A helical minibinder against a DUF4252 domain protein

The target is a DUF4252 domain-containing protein from a Bacteroidales bacterium: MKKIVLLLLLTMFSFSAIGANKGNVDTTLARVSSKLNIESVKMDGSLFKMMMPLMGIDRKTRKAFKAMNIEEIIITDLKDESEEIISKVIGYITGALEADGYAKGPQQESASETEAEEIKADAFALVEEEIVRGLAIHTYFPKAGFLCIRCSMKVSELEEIVNALMPE

The starting binder has 83 residues: SKRAKRLLKEVEEIFDNNDEEEIKEAIRKLFKEYYENDDDGDDDYSIDDFEEFSFKFMSNSSAREIYKMMKLLFDFFDAFFEN

Modelled complex:
């Protein structure tokens, strides 16, 4: 089972929120990078689309990401950071997400089956007039990090994409 | 994936070359080779479109920036795309 499908599923629980991106996540990541020596990659959707075959992502998953109309992806890898630094970075980014109108999905403690089997993460979504504009995920297992996907797709389209990728 | 890990290693080895433009051209040719040998065959990505994109991307980035982006991207997604 691909853990990325579970991450996308978690973001669907955040669709009740409405907000507008004001760029606080970008500002915060720049600050974190300079003060804590944490690197992030920001890549536009066309670059990510061309990189997917080189990453060994299978055809089904590549089609799914293409259907999301991805505009931008931001990644921060925290696997080599101390628990103290990870906690600070998570706190800073979460504050920025909330300031940018992202809504948080269910708490990780209610997803213990997911934790035991595949992943441990907290997911966020930014929805504007039934259009998903952003998905954001703090990952804790199998790898500490942060993923943000900026996109433009209907909520119903994301639901269809995730359902098509599920094993059942 | 093993394929992605091999590509990243081969890119690392290219940095023994002498100058920036030679490094970039070697990386571009390596990407093209991997793209042409993609067993999943994706009709949405033509080789001509790939060449146009790779030319633009290589023109706007240093070789070191390309490598840093690849390493972070591949290492991060390796944990989430492995079975």
């Amino acid at each position: 089972m691909k853990k990325i499908v579970l991450l996308l599923l978690l973001t669907m629980f955040s669709f009740s929120a409405i907000g507008a991106n004001k760029g606080n996540v970008d500002t915060t990541l720049a600050r974190v990078s300079s003060k804590l020596n944490i690197e992030s990659v920001k890549m536009d959707g066309s670059l990510f689309k061309m990189m997917m075959p080189l990453m060994g992502i299978d055809r089904k998953t590549r089609k799914a990401f293409k259907a999301m109309n991805i505009e931008e992806i931001i990644i921060t890898d925290l696997k080599d950071e101390s628990e103290e630094i990870i906690s600070k970075v998570i706190g800073y980014i979460t504050g920025a997400l909330e300031a940018d109108g992202y809504a948080k999905g269910p708490q990780q403690e209610s997803a213990s089956e997911t934790e035991a089997e595949e992943i441990k993460a907290d997911a966020f979504a930014l929805v504007e007039e039934e259009i998903v504009r952003g998905l954001a995920i703090h990952t804790y297992f199998p790898k500490a990090g942060f993923l943000c996907i900026r996109c433009s797709m209907k909520v119903s389209e994301l639901e269809e994409i995730v359902n098509a990728l599920m094993p059942e | 994936s093993k394929r992605a890990k091999r590509l990243l290693k081969e890119v690392e080895e290219i940095f023994d070359n002498n100058d920036e433009e030679e490094i970039k051209e070697a990386i571009r040719k390596l990407f093209k080779e991997y793209y042409e040998n993609d067993d999943d065959g994706d009709d949405d990505y033509s080789i001509d479109d790939f060449e146009e994109f790779s030319f633009k991307f290589m023109s706007n980035s240093s070789a070191r920036e390309i490598y840093k982006m690849m390493k972070l991207l591949f290492d991060f997604f390796d944990a989430f795309f492995e079975n």

The site is largely hydrophobic. The binder's first three helices meet a target helix bearing Leu47, Met50, Met51, Leu54 and Met55, while its fourth reaches across to the target's strands at Val41, Met43 and Ile75. An acidic binder loop faces the target's Arg59, Arg62 and Lys66. All structures and effects described here are model predictions, untested by experiment.

The first mutant has lysine in place of the binder's Phe31, which packs on target Leu54, and tyrosine in place of Phe81, which lies against target Ile4, Ile57, Thr61 and Phe65. The pair is predicted to impair binding severely, and no reliable arrangement of the complex emerges. Both mutations bring polar groups into greasy surroundings, so either could be responsible.

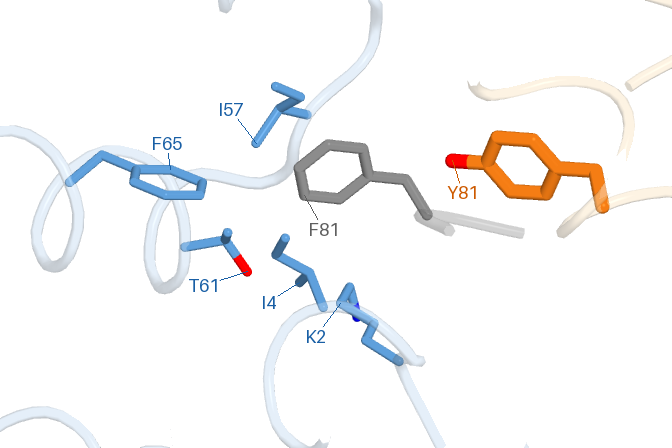
Tyrosine in place of binder Phe81, overlaid on the starting pose near target Ile4, Ile57 and Phe65, with the old side chain gray, the new one orange and target residues blue. Each close-up shows one of several predicted models, with close polar atoms joined by dashes; the text follows the consensus of the predictions, so the two can differ.

Asparagine in place of the binder's Asp75 alters a residue whose backbone hydrogen-bonds to target Lys143. Computed binding hardly moves, and the starting design stays. The bond persists, as might be expected of one made through the main chain.

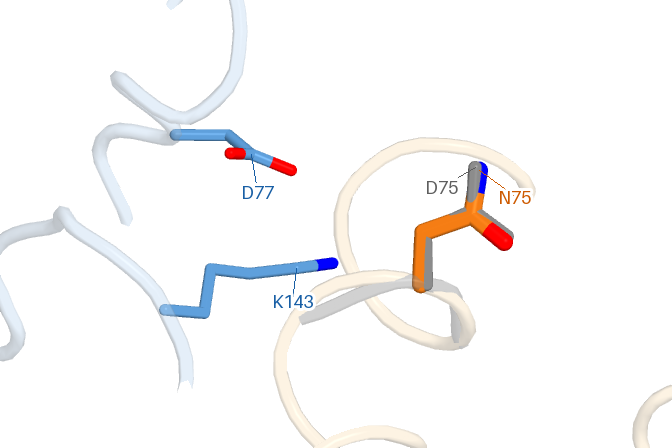
Asparagine in place of binder Asp75, with target Asp77 and Lys143.

Another mutant carries lysine in place of the binder's Leu72, which rests on target Glu39, Ser40, Val41 and Ile75. The modelled interface deteriorates. Lysine keeps only the contact with Val41, and its charged tip is probably ill suited to the nonpolar patch that Val41 and Ile75 form.

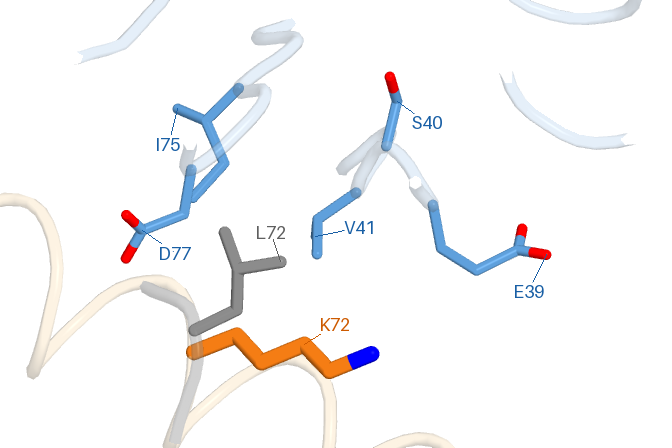
Lysine in place of binder Leu72, with target Glu39, Ser40, Val41 and Ile75.

Tyrosine in place of the binder's Phe77 adds a hydroxyl to a ring that touches target Phe48, Met55 and Ile75. Computed binding goes up, and this mutant becomes the working design. The ring keeps Met55 but now meets Ile57 and Phe65 instead of the other two. No new hydrogen bond appears, so the benefit may come from a better seating of the ring.

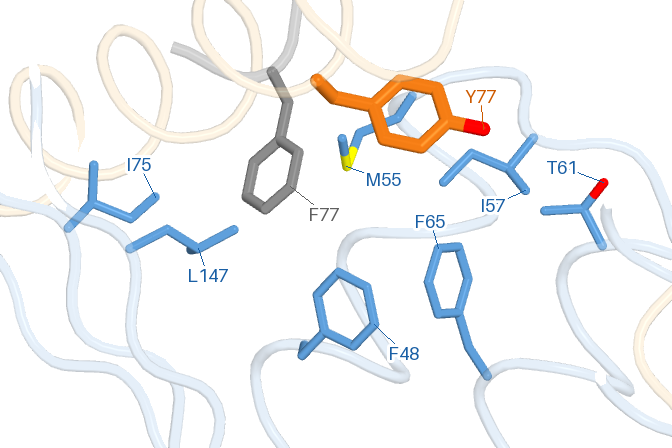
Tyrosine in place of binder Phe77, among target Phe48, Met55, Ile57, Phe65 and Ile75.

Tyrosine in place of the binder's Phe31 modifies the ring lying on target Leu54. Computed binding falls steeply, and the model cannot place the binder with confidence. Since the mutant containing lysine here fared similarly, this position seems to need a wholly nonpolar side chain, whether for the interface or for the binder's own fold.

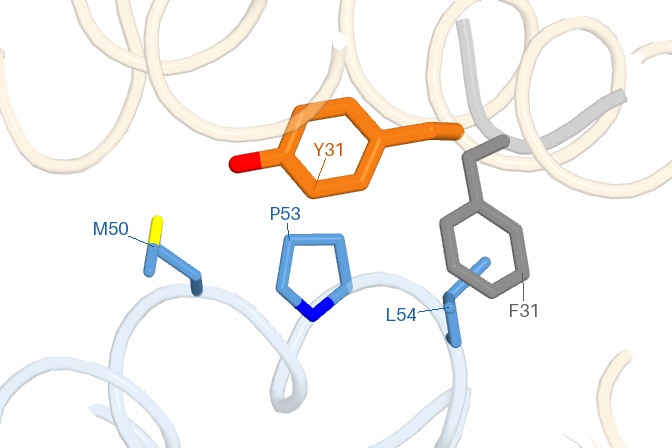
Tyrosine in place of binder Phe31, with target Met50, Pro53 and Leu54.

A double mutant has isoleucine in place of the binder's Leu73 and histidine in place of Tyr77. The leucine touches target Met43, Phe48, Met51, Met55 and Ile75, and the tyrosine Met55, Ile57 and Phe65. The modelled interface deteriorates badly. Isoleucine picks up Val41 but loses Phe48, Met51 and Ile75, while histidine leaves its former partners for target Met1. Early branching at one position and a smaller, more polar ring at the other may both loosen the hydrophobic core.

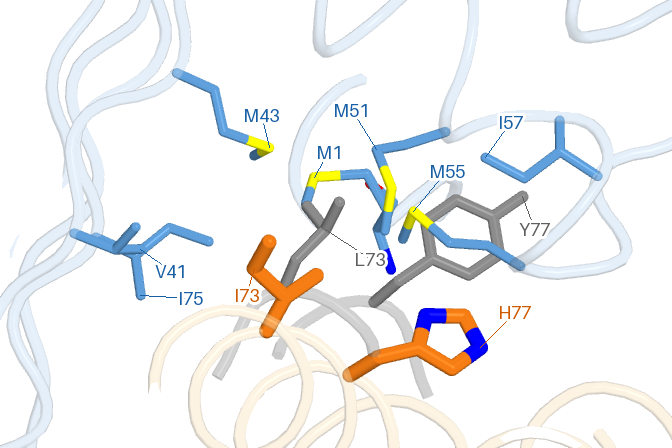
Isoleucine and histidine in place of binder Leu73 and Tyr77, with target Met1, Met43, Met51, Met55 and Ile75.

Further along that helix, tyrosine in place of the binder's Phe76 accompanies glutamate in place of Phe80. Phe76 contacts target Ile75, Lys143 and Gly145, and Phe80 spans Ile4, Ile119, Thr139, Pro142 and Lys143. Computed binding drops sharply. The tyrosine lies on Ile75 and Asp77, but the glutamate only grazes Thr139 and Lys143. Losing so broad an aromatic contact is a plausible cause, though neither mutation is tested alone.

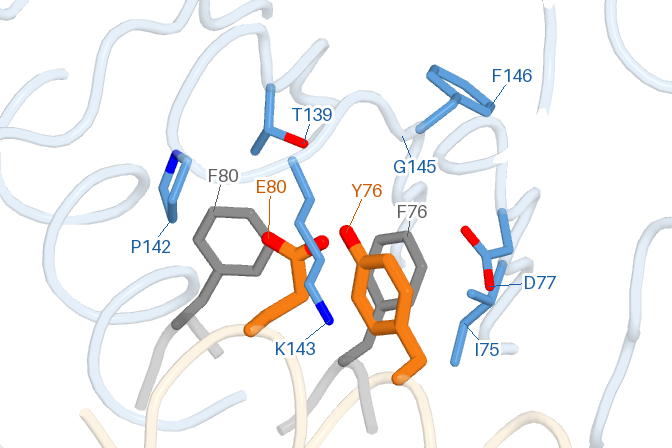
Tyrosine and glutamate in place of binder Phe76 and Phe80, with target Ile75, Asp77, Thr139, Pro142 and Lys143.

Tryptophan in place of the binder's Arg3 changes a residue that brushes target Pro53, Leu54 and Gly56. Predicted binding is essentially unchanged, and arginine is retained. Tryptophan hydrogen-bonds to the backbone of Pro53 and Leu54 and rests on Gly56, so added contacts at this edge need not bring a gain.

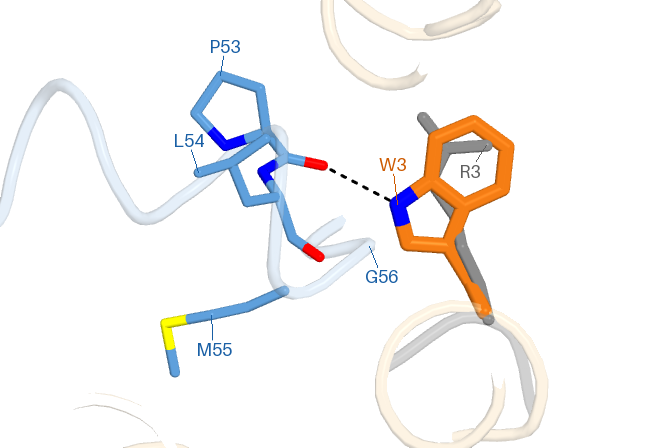
Tryptophan in place of binder Arg3, beside target Pro53, Leu54 and Gly56.

Glutamine in place of the binder's Lys68 removes a charge in light contact with target Glu39 and Val41. The mutation is predicted to impair binding. Glutamine finds no lasting partner, which suggests that even a loose attraction between lysine and Glu39 is useful.

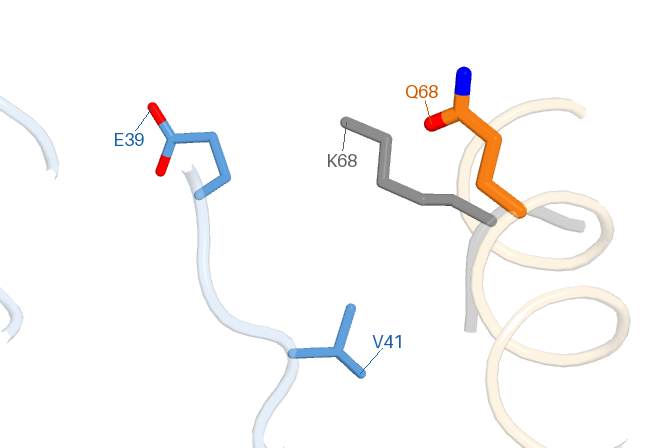
Glutamine in place of binder Lys68, with target Glu39 and Val41.

The next mutant combines lysine in place of the binder's Tyr34, which skims target Leu54, with phenylalanine in place of Tyr45, which packs on target Lys49. Computed binding goes down a long way. Lysine still skims Leu54 and phenylalanine shifts to Met50, changes too modest to explain the loss.

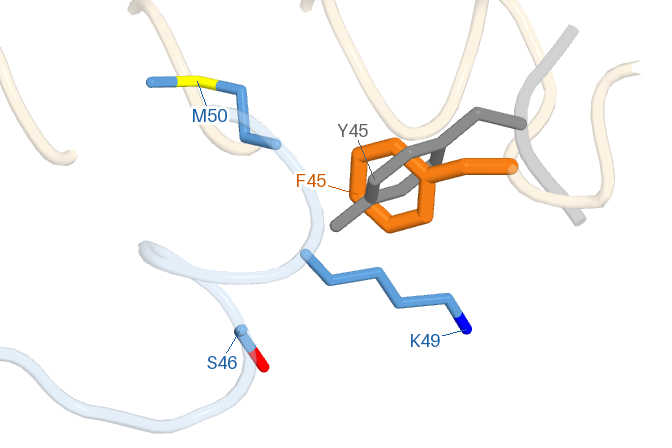
Phenylalanine in place of binder Tyr45, with target Ser46, Lys49 and Met50.

Tyrosine in place of the binder's Leu7 enlarges another side chain lying on target Leu54. Here the modelled interface deteriorates. The Leu54 contact survives, but binder Phe80, far along the chain, loses target Ile4. The bulkier ring may disturb how the binder sits.

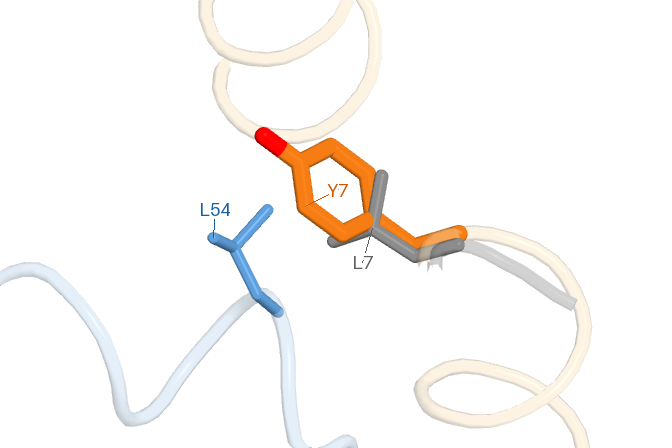
Tyrosine in place of binder Leu7, against target Leu54.

In the binder's acidic loop, glutamate in place of Asp40 comes with phenylalanine in place of Asp44. Asp40 touches target Asp58 and Arg59, and Asp44 forms a salt bridge with target Lys66. Together they are predicted to improve binding, and both enter the working design. Glutamate contacts Asp58 and Arg62 and hydrogen-bonds through its backbone to Arg59, while phenylalanine has no stable partner in this model. The longer acid may suit this arginine-rich edge, though its share is unknown; the salt bridge appears dispensable.

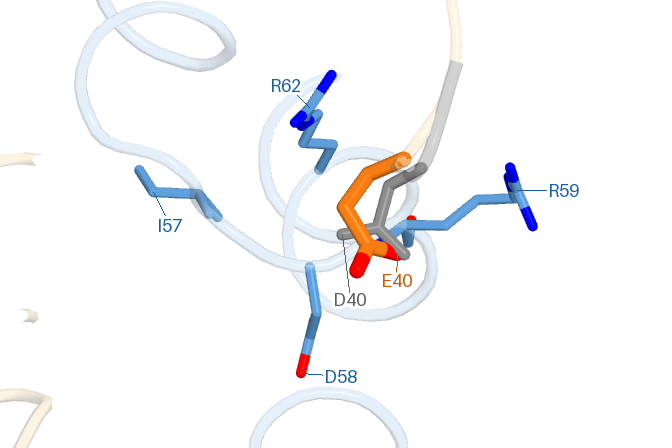
Glutamate in place of binder Asp40, with target Asp58, Arg59 and Arg62.

Methionine in place of the binder's Ala4, which touches target Met55, is paired with threonine in place of Leu72, now lying on target Glu39, Ser40, Val41 and Asp77. The modelled interface improves, and both mutations are carried forward. Methionine stays on Met55, offering more nonpolar surface, while threonine settles on Val41 and Ile75. Unlike lysine, threonine is short and uncharged, which may suit that patch, but the gain could come from either mutation.

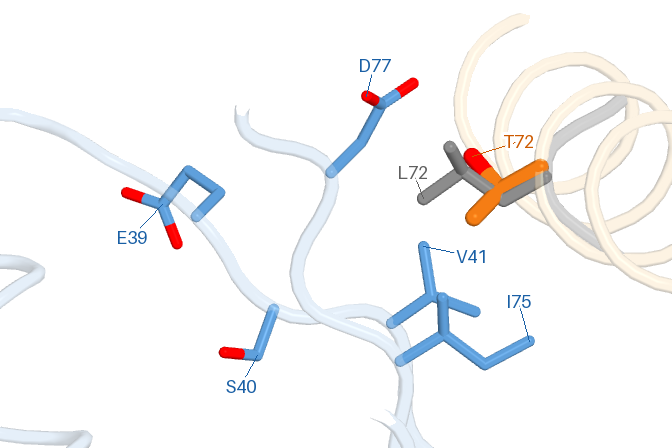
Threonine in place of binder Leu72, with target Glu39, Val41, Ile75 and Asp77.

A further mutant has alanine in place of the binder's Glu40, which contacts target Asp58, and serine in place of Glu82, whose backbone hydrogen-bonds to target Lys2. Computed binding goes down. Alanine touches Arg62 instead, and serine only grazes target Met1. Removing two acids near basic target residues may weaken the attraction between the proteins.

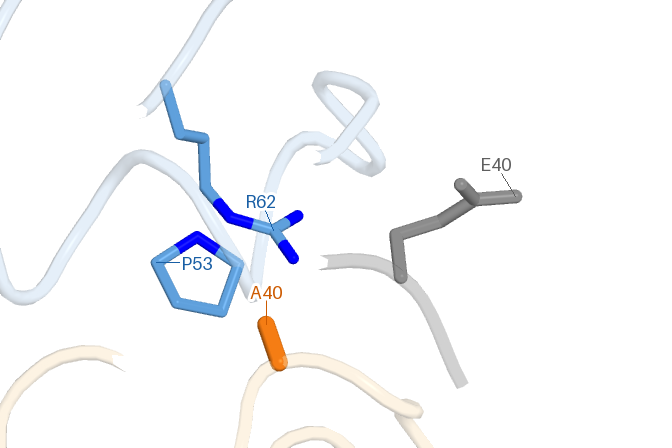
Alanine in place of binder Glu40, with the earlier binder overlaid on the mutant's pose, near target Pro53 and Arg62.

Isoleucine in place of the binder's Tyr45 removes a ring that packs on target Lys49 and Met50 and hydrogen-bonds to the backbone of Ser46. This is predicted to improve binding, and the mutant becomes the working design. Isoleucine itself keeps only Lys49, but binder Phe57 and Met70 both gain contact with target Met51. The smaller side chain may let the neighbouring helices settle more closely.

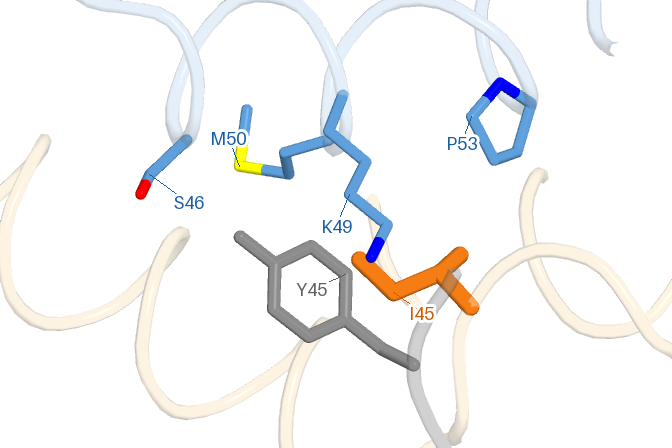
Isoleucine in place of binder Tyr45, with target Ser46, Lys49 and Met50.

Alanine in place of the binder's Tyr34 shortens a residue in slight contact with target Pro53 and Leu54. The modelled interface deteriorates markedly. Alanine does pack on both, but binder Tyr35 loses Pro53 and Glu40 loses its backbone bond to target Arg59. Together with the earlier mutant containing lysine here, this suggests that the ring supports the binder's shape around the site.

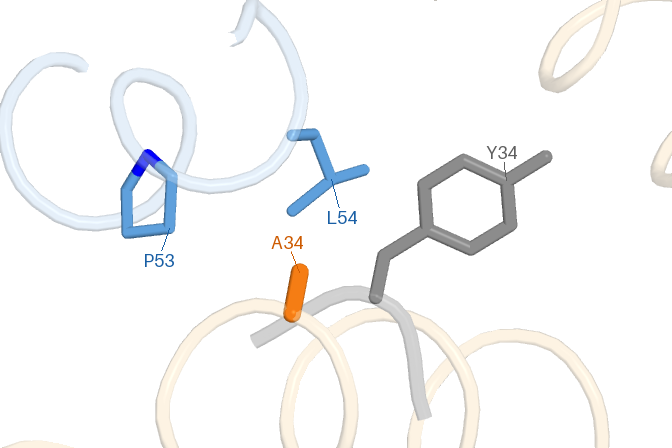
Alanine in place of binder Tyr34, with target Pro53 and Leu54.

Tyrosine in place of the binder's Phe57 alters a ring lying on target Leu47, Met50 and Met51. A large fall in computed binding follows. Tyrosine hydrogen-bonds to target Asp44 and keeps Leu47, but leaves both methionines. The new polar bonds apparently do not repay the lost hydrophobic packing.

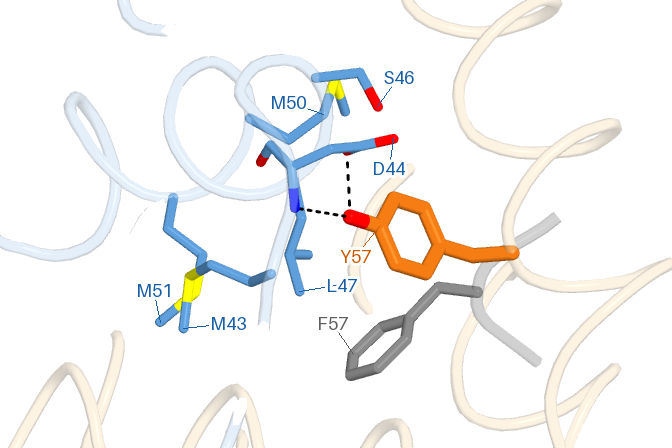
Tyrosine in place of binder Phe57, with target Asp44, Leu47, Met50 and Met51.

Isoleucine in place of the binder's Glu82 changes a residue that now only brushes target Met1. Computed binding stays about level, and glutamate is kept. Isoleucine makes no persistent contact. This tolerance hints that the earlier loss with alanine and serine arose mainly at position 40.

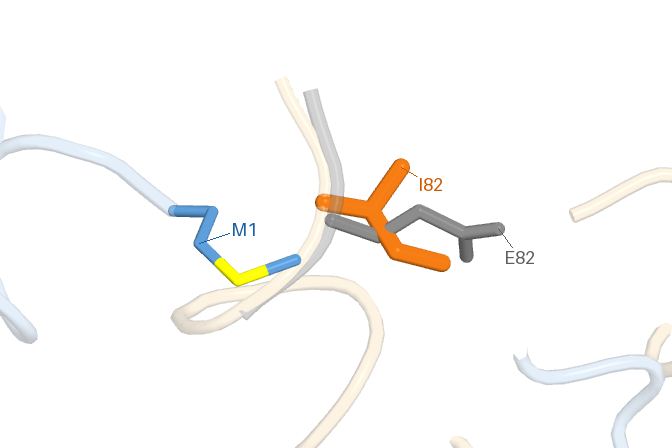
Isoleucine in place of binder Glu82, near target Met1.

The best design carries Met4, Glu40, Phe44, Ile45, Thr72 and Tyr77. It is predicted to bind far better than the starting binder, with a confidently modelled interface in which Phe44 now lies on target Lys49, Met52 and Arg62.

Its sequence is: SKRMKRLLKEVEEIFDNNDEEEIKEAIRKLFKEYYENDDEGDDFISIDDFEEFSFKFMSNSSAREIYKMMKTLFDFYDAFFEN

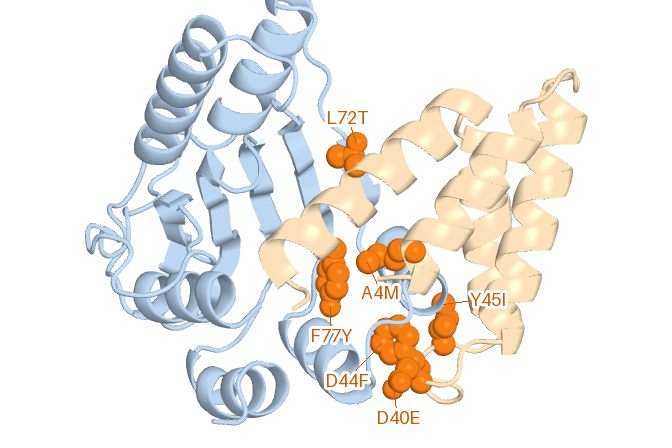
The final complex, with the target pale blue, the binder pale orange and side chains that differ from the start shown as orange spheres.

The predictions favor a binder that covers the target's methionine-rich helix with nonpolar side chains: Leu7 and Phe31 on Leu54, Phe57 on Leu47, Met50 and Met51, and Leu73 between that helix and the strands. They favor tyrosine at binder position 77 against target Met55, Ile57 and Phe65, and keeping Phe76, Phe80 and Phe81 beside it, although those three were changed only in pairs of mutations. Around this core, the preferred binder has an aromatic ring at 34, an acid at 40 near the target's arginines, a compact hydrophobic residue at 45, lysine at 68 and an uncharged residue at 72. Methionine at 4 and phenylalanine at 44 belong to favorable pairs, while positions 3, 75 and 82 tolerate the single mutations tried.

The models disfavor hydroxyls on the rings at binder positions 31 and 57, tyrosine at 7, a positive charge at 72 and loss of the ring at 34. On this target, preserving hydrophobic packing is expected to matter more than adding hydrogen bonds.